Biochemist: The target is a spore coat protein from Bacillaceae, possibly just one domain of it, and the binder is a nanobody.

Target sequence: MERLPAIDLGLMSEHLAAHEGELCKLNMYFAIANSSQLKNILKLQSNVMYAHVLVMLALINPYHQQPVKLPSMDNTHSDQNVKHSTATKNDKWIATEAHTSAKSMANDNFISALMMQDQHVRDIHVEMALQQLKIQENYEDFLKNMGWTFVPYTTSEEQLNTYYHFQQLFNR

Starting nanobody: QLQLVESGGGLVQAGGSLRLSCTASGSSDVMGWFRQGPGKEREFVAYILLLINYTYYADSVKGRFTISRDNAKNTLYLQMNSLKSEDTAVYYCAAAEVIDLRKKVWGKGTRVTVSS

Predicted starting complex, target first:
């Protein structure tokens, strides 16, 4: 029987509540999204987050004795030969909000991991943060593919100026 | 619409093994097994999240039961080893979408009796 530090339980309680809300939101988004690419990312995120719920419940249960493990993200490409993704007025704002939300959840998981006192609980939350990072990359790729992202670039001169400033600072 | 048909139940001696099958007429995000013992509430046994191939087990069956899927046959399996008398129950196959887990589709169940 394993006891948790009080802060670990409290943080996971907050995360579980957030997961309930987020899963409901993703369900609404899935219902109104039109692009099959976007629907696939929403479904992927829903499945991964539900696995996170199951993992957190296992970490909280004092009688749980099996090793706790997160899903692998390695083969979850939604490589679509893209069957005619027809974007609608809703797809842009859904993808933008879901992208931002996934980034926020990654940040929240990592911040919680920094505060957690049980090493296994901490390691799991670091991995959960990295899984949300992968999810937000999928949303970002979708937004880029649709032309809905503004990504200005710097110049080589600005890069070299920065390089020389710090190179000189650290190498005298 | 989605239909689930279980098979493989029967009588087995303690320490024995049994494999349950559940054939689905369609696809879903989540499939799993529940069981209901005599005079008890229905309880979770195992899940598989099919999209991400993630399995999760109740503590009471950990290490003894294995959930798996044969995609070619569209069939979910529950391999039950080292059976105990407390595993005696009607075993139900269930399917759902992760986005609405409260709306499960259930099979009719298959009875497993473990004699001591």
């Amino acid at each position: 029987m394993e006891r948790l530090p009080a802060i670990d339980l409290g943080l996971m309680s907050e995360h579980l509540a957030a997961h309930e809300g987020e899963l409901c939101k993703l369900n609404m988004y899935f219902a109104i999204a039109n692009s099959s690419q976007l629907k696939n990312i929403l479904k992927l995120q829903s499945n991964v987050m539900y696995a996170h719920v199951l993992v957190m419940l296992a970490l909280i249960n004092p009688y749980h004795q099996q090793p706790v493990k997160l899903p692998s993200m390695d083969n979850t490409h939604s490589d679509q030969n893209v069957k005619h993704s027809t974007a609608t007025k809703n797809d842009k704002w859904i993808a933008t909000e879901a992208h931002t939300s996934a980034k926020s959840m990654a940040n929240d998981n990592f911040i919680s991991a920094l505060m957690m006192q049980d090493q296994h609980v901490r390691d799991i939350h670091v991995e959960m943060a990295l899984q949300q990072l992968k999810i937000q990359e999928n949303y970002e790729d979708f937004l880029k593919n649709m032309g809905w992202t503004f990504v200005p670039y710097t110049t080589s001169e600005e890069q070299l100026n920065t390089y020389y400033h710090f190179q000189q600072l650290f190498n005298r | 619409q989605l239909q689930l048909v279980e098979s493989g139940g029967g009588l087995v001696q303690a320490g024995g093994s049994l494999r349950l099958s559940c054939t689905a007429s369609g696809s879903s995000d989540v499939m799993g097994w529940f069981r209901q013992g005599p005079g008890k509430e229905r309880e979770f046994v195992a899940y598989i999240l099919l999209l991400i191939n993630y399995t999760y087990y109740a503590d009471s069956v950990k290490g003894r039961f294995t959930i798996s899927r044969d995609n070619a046959k569209n069939t979910l399996y529950l391999q039950m080893n080292s059976l105990k008398s407390e595993d005696t129950a009607v075993y139900y196959c269930a399917a759902a979408e992760v986005i609405d887990l409260r709306k499960k589709v259930w099979g009719k169940g298959t009875r497993v009796t473990v004699s001591s």

Where is the site?

Structural biologist: It is mostly helical, around target N27 and from K43 to A58, with loop residues such as H64, Q66 and P71 alongside. Numbering is sequential along each chain, not by an antibody scheme. Every structure and outcome here comes from prediction, with no assay behind it.

Biochemist: How does the binder substitution I52Y fare?

Structural biologist: I52 rests against target N47, V48 and P71. The variant ranks lower than the parent sequence, meaning the best design so far. It has no reliable pose, so I can only infer that tyrosine is too bulky here.

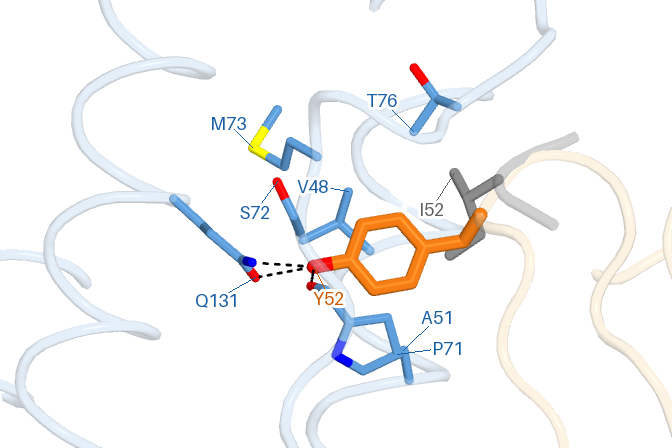
Binder I52Y near target V48 and P71, with the old side chain gray, the new one orange and target residues blue. Dashes in these pictures mark polar contacts in a single prediction; the text follows the consensus of the predictions, so the two can differ.

Biochemist: And Y56S?

Structural biologist: Binder Y56 lies against target L54 and H64. Serine is predicted to bind worse. The model cannot place this variant confidently, but such a short side chain probably leaves the target leucine uncovered.

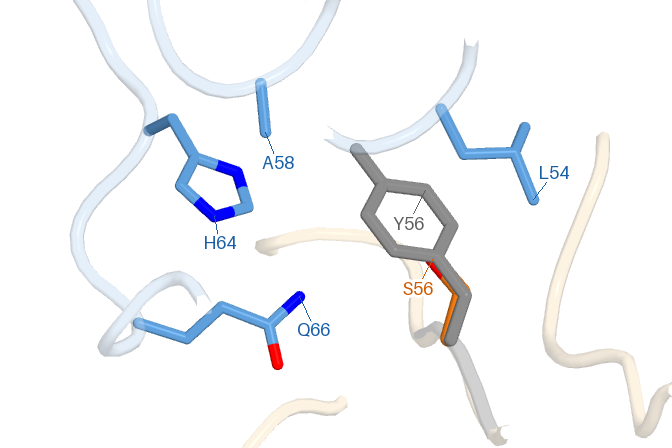
Binder Y56S laid onto the parent's pose, near target L54, A58 and H64.

Biochemist: What about Y54F?

Structural biologist: Binder Y54 touches target A51, K69, L70 and P71, and hydrogen-bonds to the K69 backbone. The substitution is predicted to stabilize the complex and joins the parent sequence. Phenylalanine keeps all those neighbours except K69, while binder Y56 loses target H64. This largely nonpolar patch seems to prefer a ring with no hydroxyl to bury.

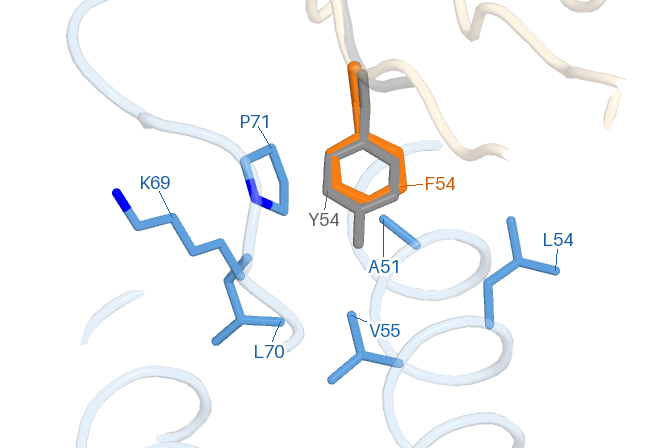
Binder Y54F beside target A51, K69, L70 and P71.

Biochemist: What does L101E do?

Structural biologist: Binder L101 sits against target Y50. The ranking hardly moves, so leucine stays. Glutamate finds no lasting partner, but binder I99 gains contact with target K43 and S46, which may compensate.

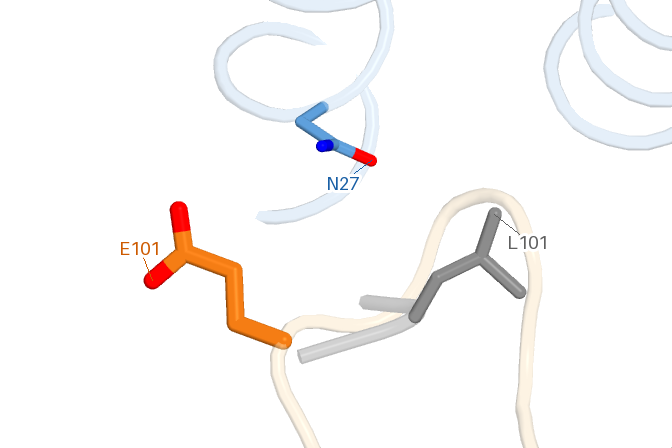
Binder L101E near target N27, with the old binder laid onto the new pose.

Biochemist: And L101I, at the same position?

Structural biologist: Again it replaces the leucine on target Y50. The modelled interaction gets stronger, and I101 is carried forward. It still touches Y50, and binder Y56 gains a hydrogen bond to the target L54 backbone. The different branching may fit better, though the contacts don't settle why.

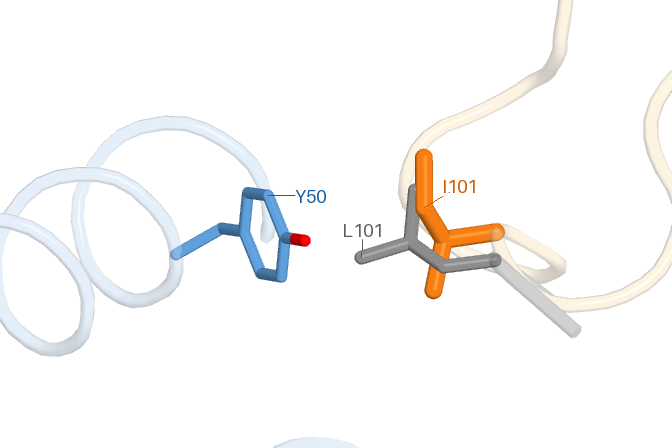
Binder L101I beside target Y50.

Biochemist: What happens with F54V?

Structural biologist: Binder F54 covers target A51, L70 and P71. Valine ranks far lower and yields no dependable pose. Being nonpolar is apparently insufficient without the ring's reach.

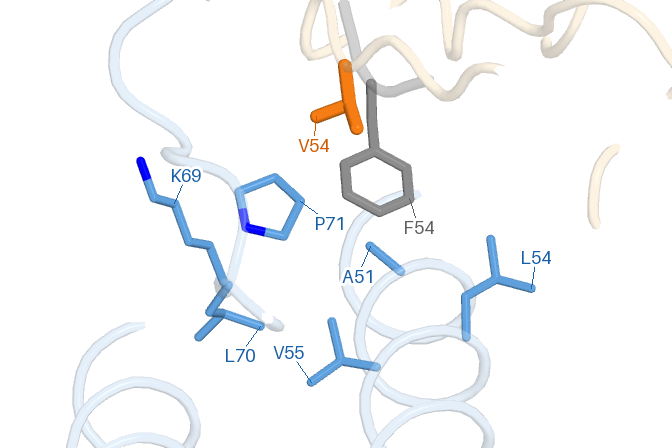
Binder F54V near target A51, L70 and P71.

Biochemist: How about Y56F?

Structural biologist: Binder Y56 leans on target L54 and hydrogen-bonds to its backbone. Predicted binding is about the same, so the parent sequence keeps tyrosine. Phenylalanine touches target L54 and A58, suggesting that the ring matters more than the hydroxyl.

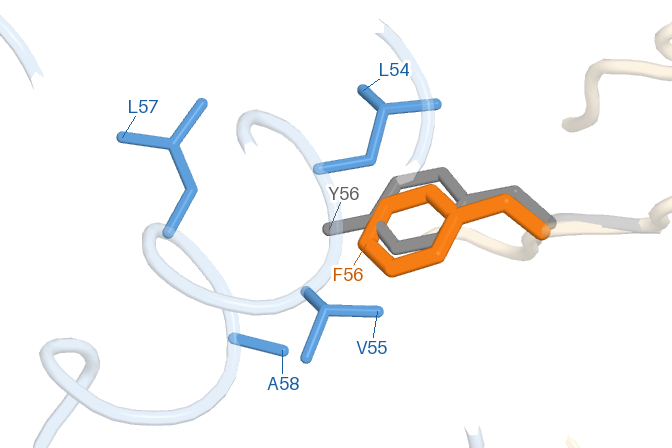
Binder Y56F beside target L54 and A58.

Biochemist: And F54G?

Structural biologist: That replaces the binder's ring on target A51, L70 and P71. By the model, this variant is much less likely to bind, and its placement is uncertain. As with valine, the patch is probably left bare, and glycine may also loosen the loop.

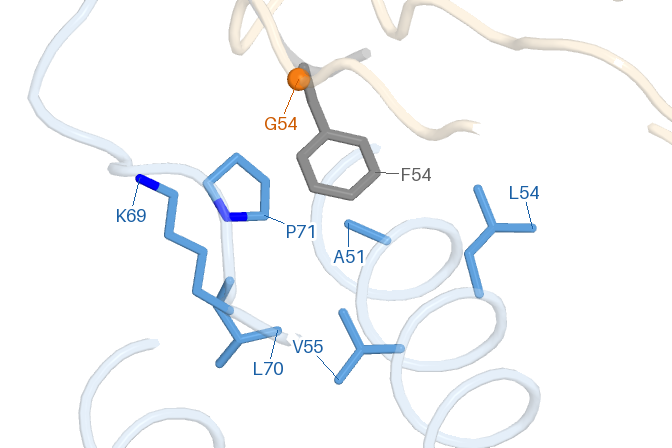
Binder F54G near target A51, L70 and P71.

Biochemist: What comes of L50F/N53P?

Structural biologist: Neither binder L50 nor N53 touches the target consistently. The pair ranks higher and becomes the parent sequence. F50 still has no regular partner, and P53 only grazes target P71. Binder F54 trades target L70 for L54, while binder I99 gains target L26 and a hydrogen bond from its own backbone to target N27. Binder D29 stops packing against target K43, and binder Y56 loses its hydrogen bond. Proline may stiffen the loop favorably, but neither substitution can be credited alone.

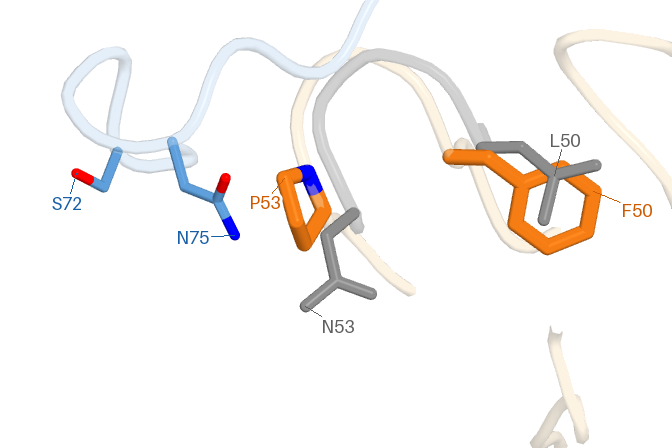
Binder L50F/N53P with target S72 and N75.

Biochemist: What about D100G?

Structural biologist: Binder D100 only brushes target N27. Glycine is predicted to destabilize the complex greatly, and no trustworthy pose emerges. So slight a contact doesn't explain that; perhaps the loop becomes too flexible.

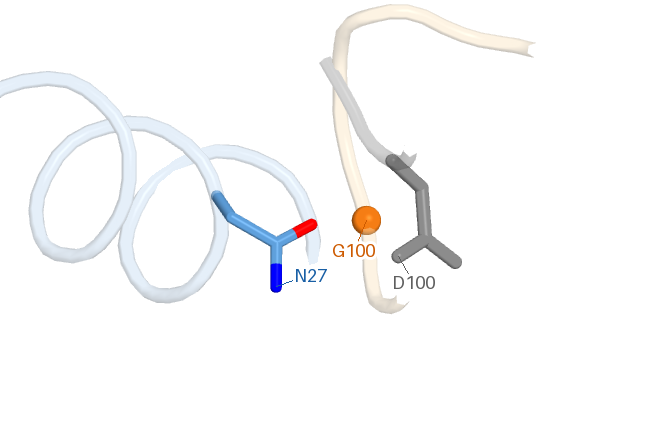
Binder D100G near target N27.

Biochemist: How does Y56W compare?

Structural biologist: Binder Y56 now contacts just target L54. With tryptophan the modelled interaction gets weaker, although the ring touches target A58 and H64 as well as L54. A tyrosine-sized ring may simply fit better.

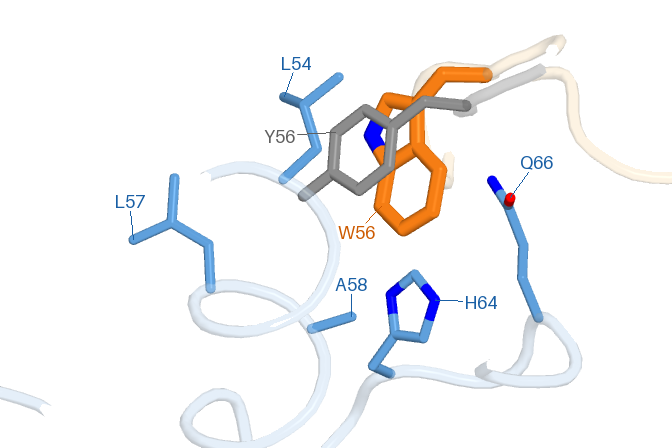
Binder Y56W beside target L54, A58 and H64.

Biochemist: And V30L?

Structural biologist: Binder V30 makes no persistent target contact. Leucine is predicted to bind better and enters the parent sequence. It reaches target Y50, so its extra length probably buries more of that aromatic ring.

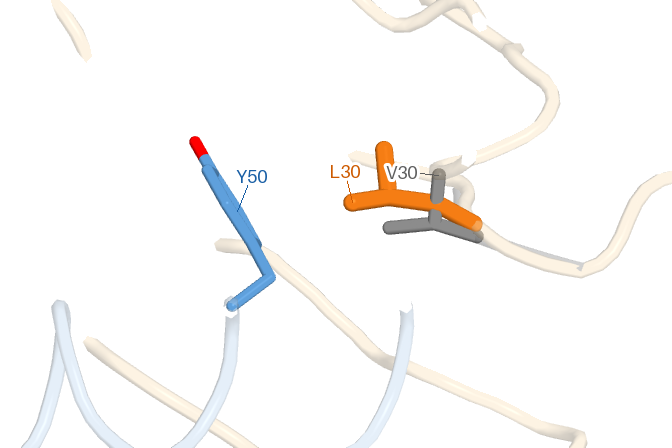
Binder V30L beside target Y50.

Biochemist: What does Y47V/Y56M do?

Structural biologist: Binder Y47 lies on target Y50, and binder Y56 on target L54. This variant ranks far lower. V47 merely skims target L54, while M56 meets L54 and V55. Polar contacts rearrange, with binder D29 switching from target N47 to K43 and binder D59 from target N61 to Q66, and binder I99 loses target L26. Lost aromatic packing is a plausible cause, but the substitutions' effects can't be separated.

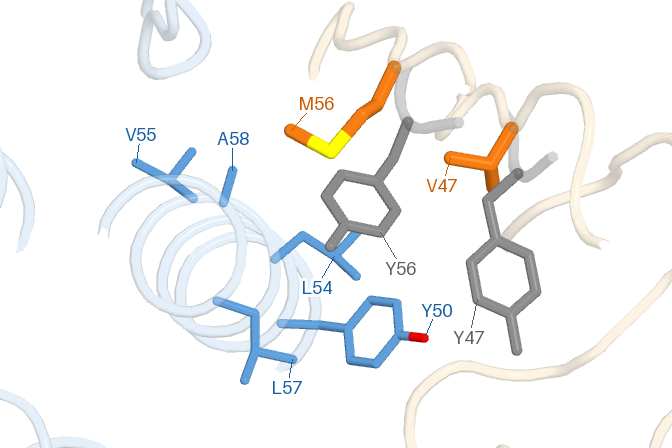
Binder Y47V/Y56M near target Y50, L54 and V55.

Biochemist: How about L49R?

Structural biologist: Binder L49 lightly touches target N47, Y50, A51 and L54. Arginine makes binding far less likely, by the model, and leaves the pose unresolved. A long, charged side chain presumably has neither room nor an acidic partner in the middle of this interface.

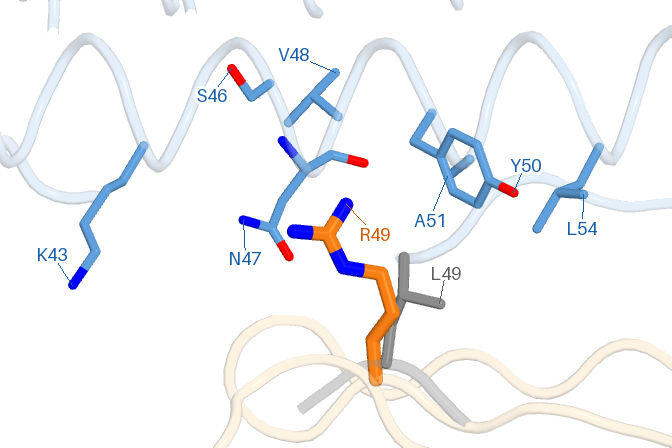
Binder L49R laid onto the parent's pose, near target N47, Y50, A51 and L54.

Biochemist: And V98T?

Structural biologist: Binder V98 nestles against target S46, N47 and Y50. The modelled interaction gets much weaker. Threonine keeps those neighbours and adds hydrogen bonds to S46 and N47, but binder I99 and D100 lose theirs to target N27. The new bonds may shift the loop, or fail to repay the cost of stripping water from the hydroxyl.

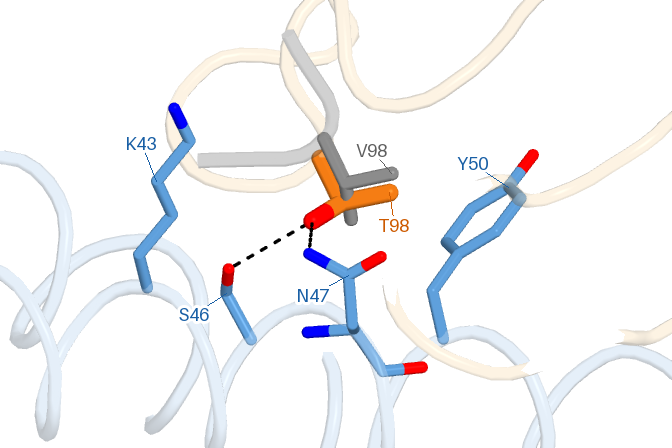
Binder V98T beside target S46, N47 and Y50.

Biochemist: What does D100G do in the current parent sequence?

Structural biologist: Here binder D100 hydrogen-bonds to target N27. The variant is predicted to bind far worse. Glycine bonds to N27 through its backbone, but among other shifts, binder Y47 and Y56 lose their packing against target Y50 and L54, respectively. Aspartate may hold the loop in a shape that seats the whole nanobody.

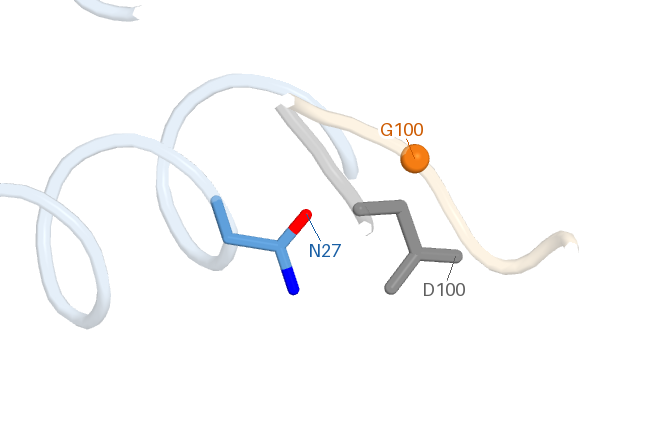
Binder D100G with target N27.

Biochemist: Which design ranks highest overall?

Structural biologist: The one carrying V30L/L50F/N53P/Y54F/L101I. It ranks far higher than the start, and its interface is confidently predicted.

Final nanobody: QLQLVESGGGLVQAGGSLRLSCTASGSSDLMGWFRQGPGKEREFVAYILFLIPFTYYADSVKGRFTISRDNAKNTLYLQMNSLKSEDTAVYYCAAAEVIDIRKKVWGKGTRVTVSS

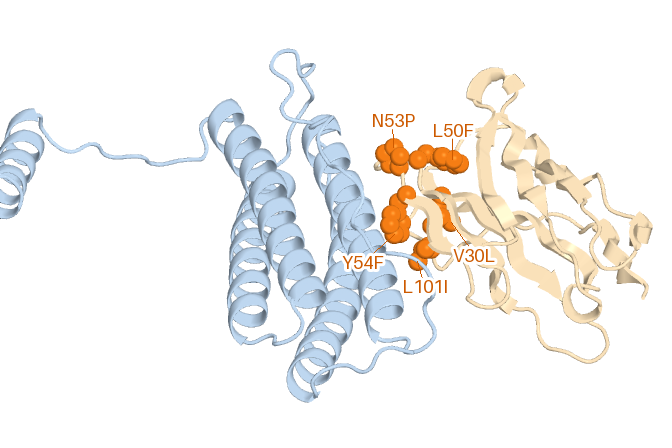
The whole final complex, with the target pale blue, the binder pale orange and side chains that differ from the start as orange spheres.

Biochemist: So what does this target want from a binder?

Structural biologist: The predictions favor a nonpolar centre with polar edges. Binder L30, Y47, V98 and I101 gather around target Y50. Phenylalanine suits binder position 54, against target A51, L54, V55 and P71, with isoleucine nearby at 52 and tyrosine or phenylalanine at 56. Binder F50 and P53 are favored as a pair. Toward the edge, binder I99 lies among target L26, F30 and L42, binder D100 hydrogen-bonds to target N27, and binder E97 forms a salt bridge with target K43, though no variant probes I99 or E97.

On the binder, the predictions disfavor small residues at 54, serine or tryptophan at 56, tyrosine at 52, arginine at 49, threonine at 98, glycine at 100 and the Y47V/Y56M pair. They tend to favor a nonpolar side chain of fitting size over an extra hydrogen bond in the centre of the site.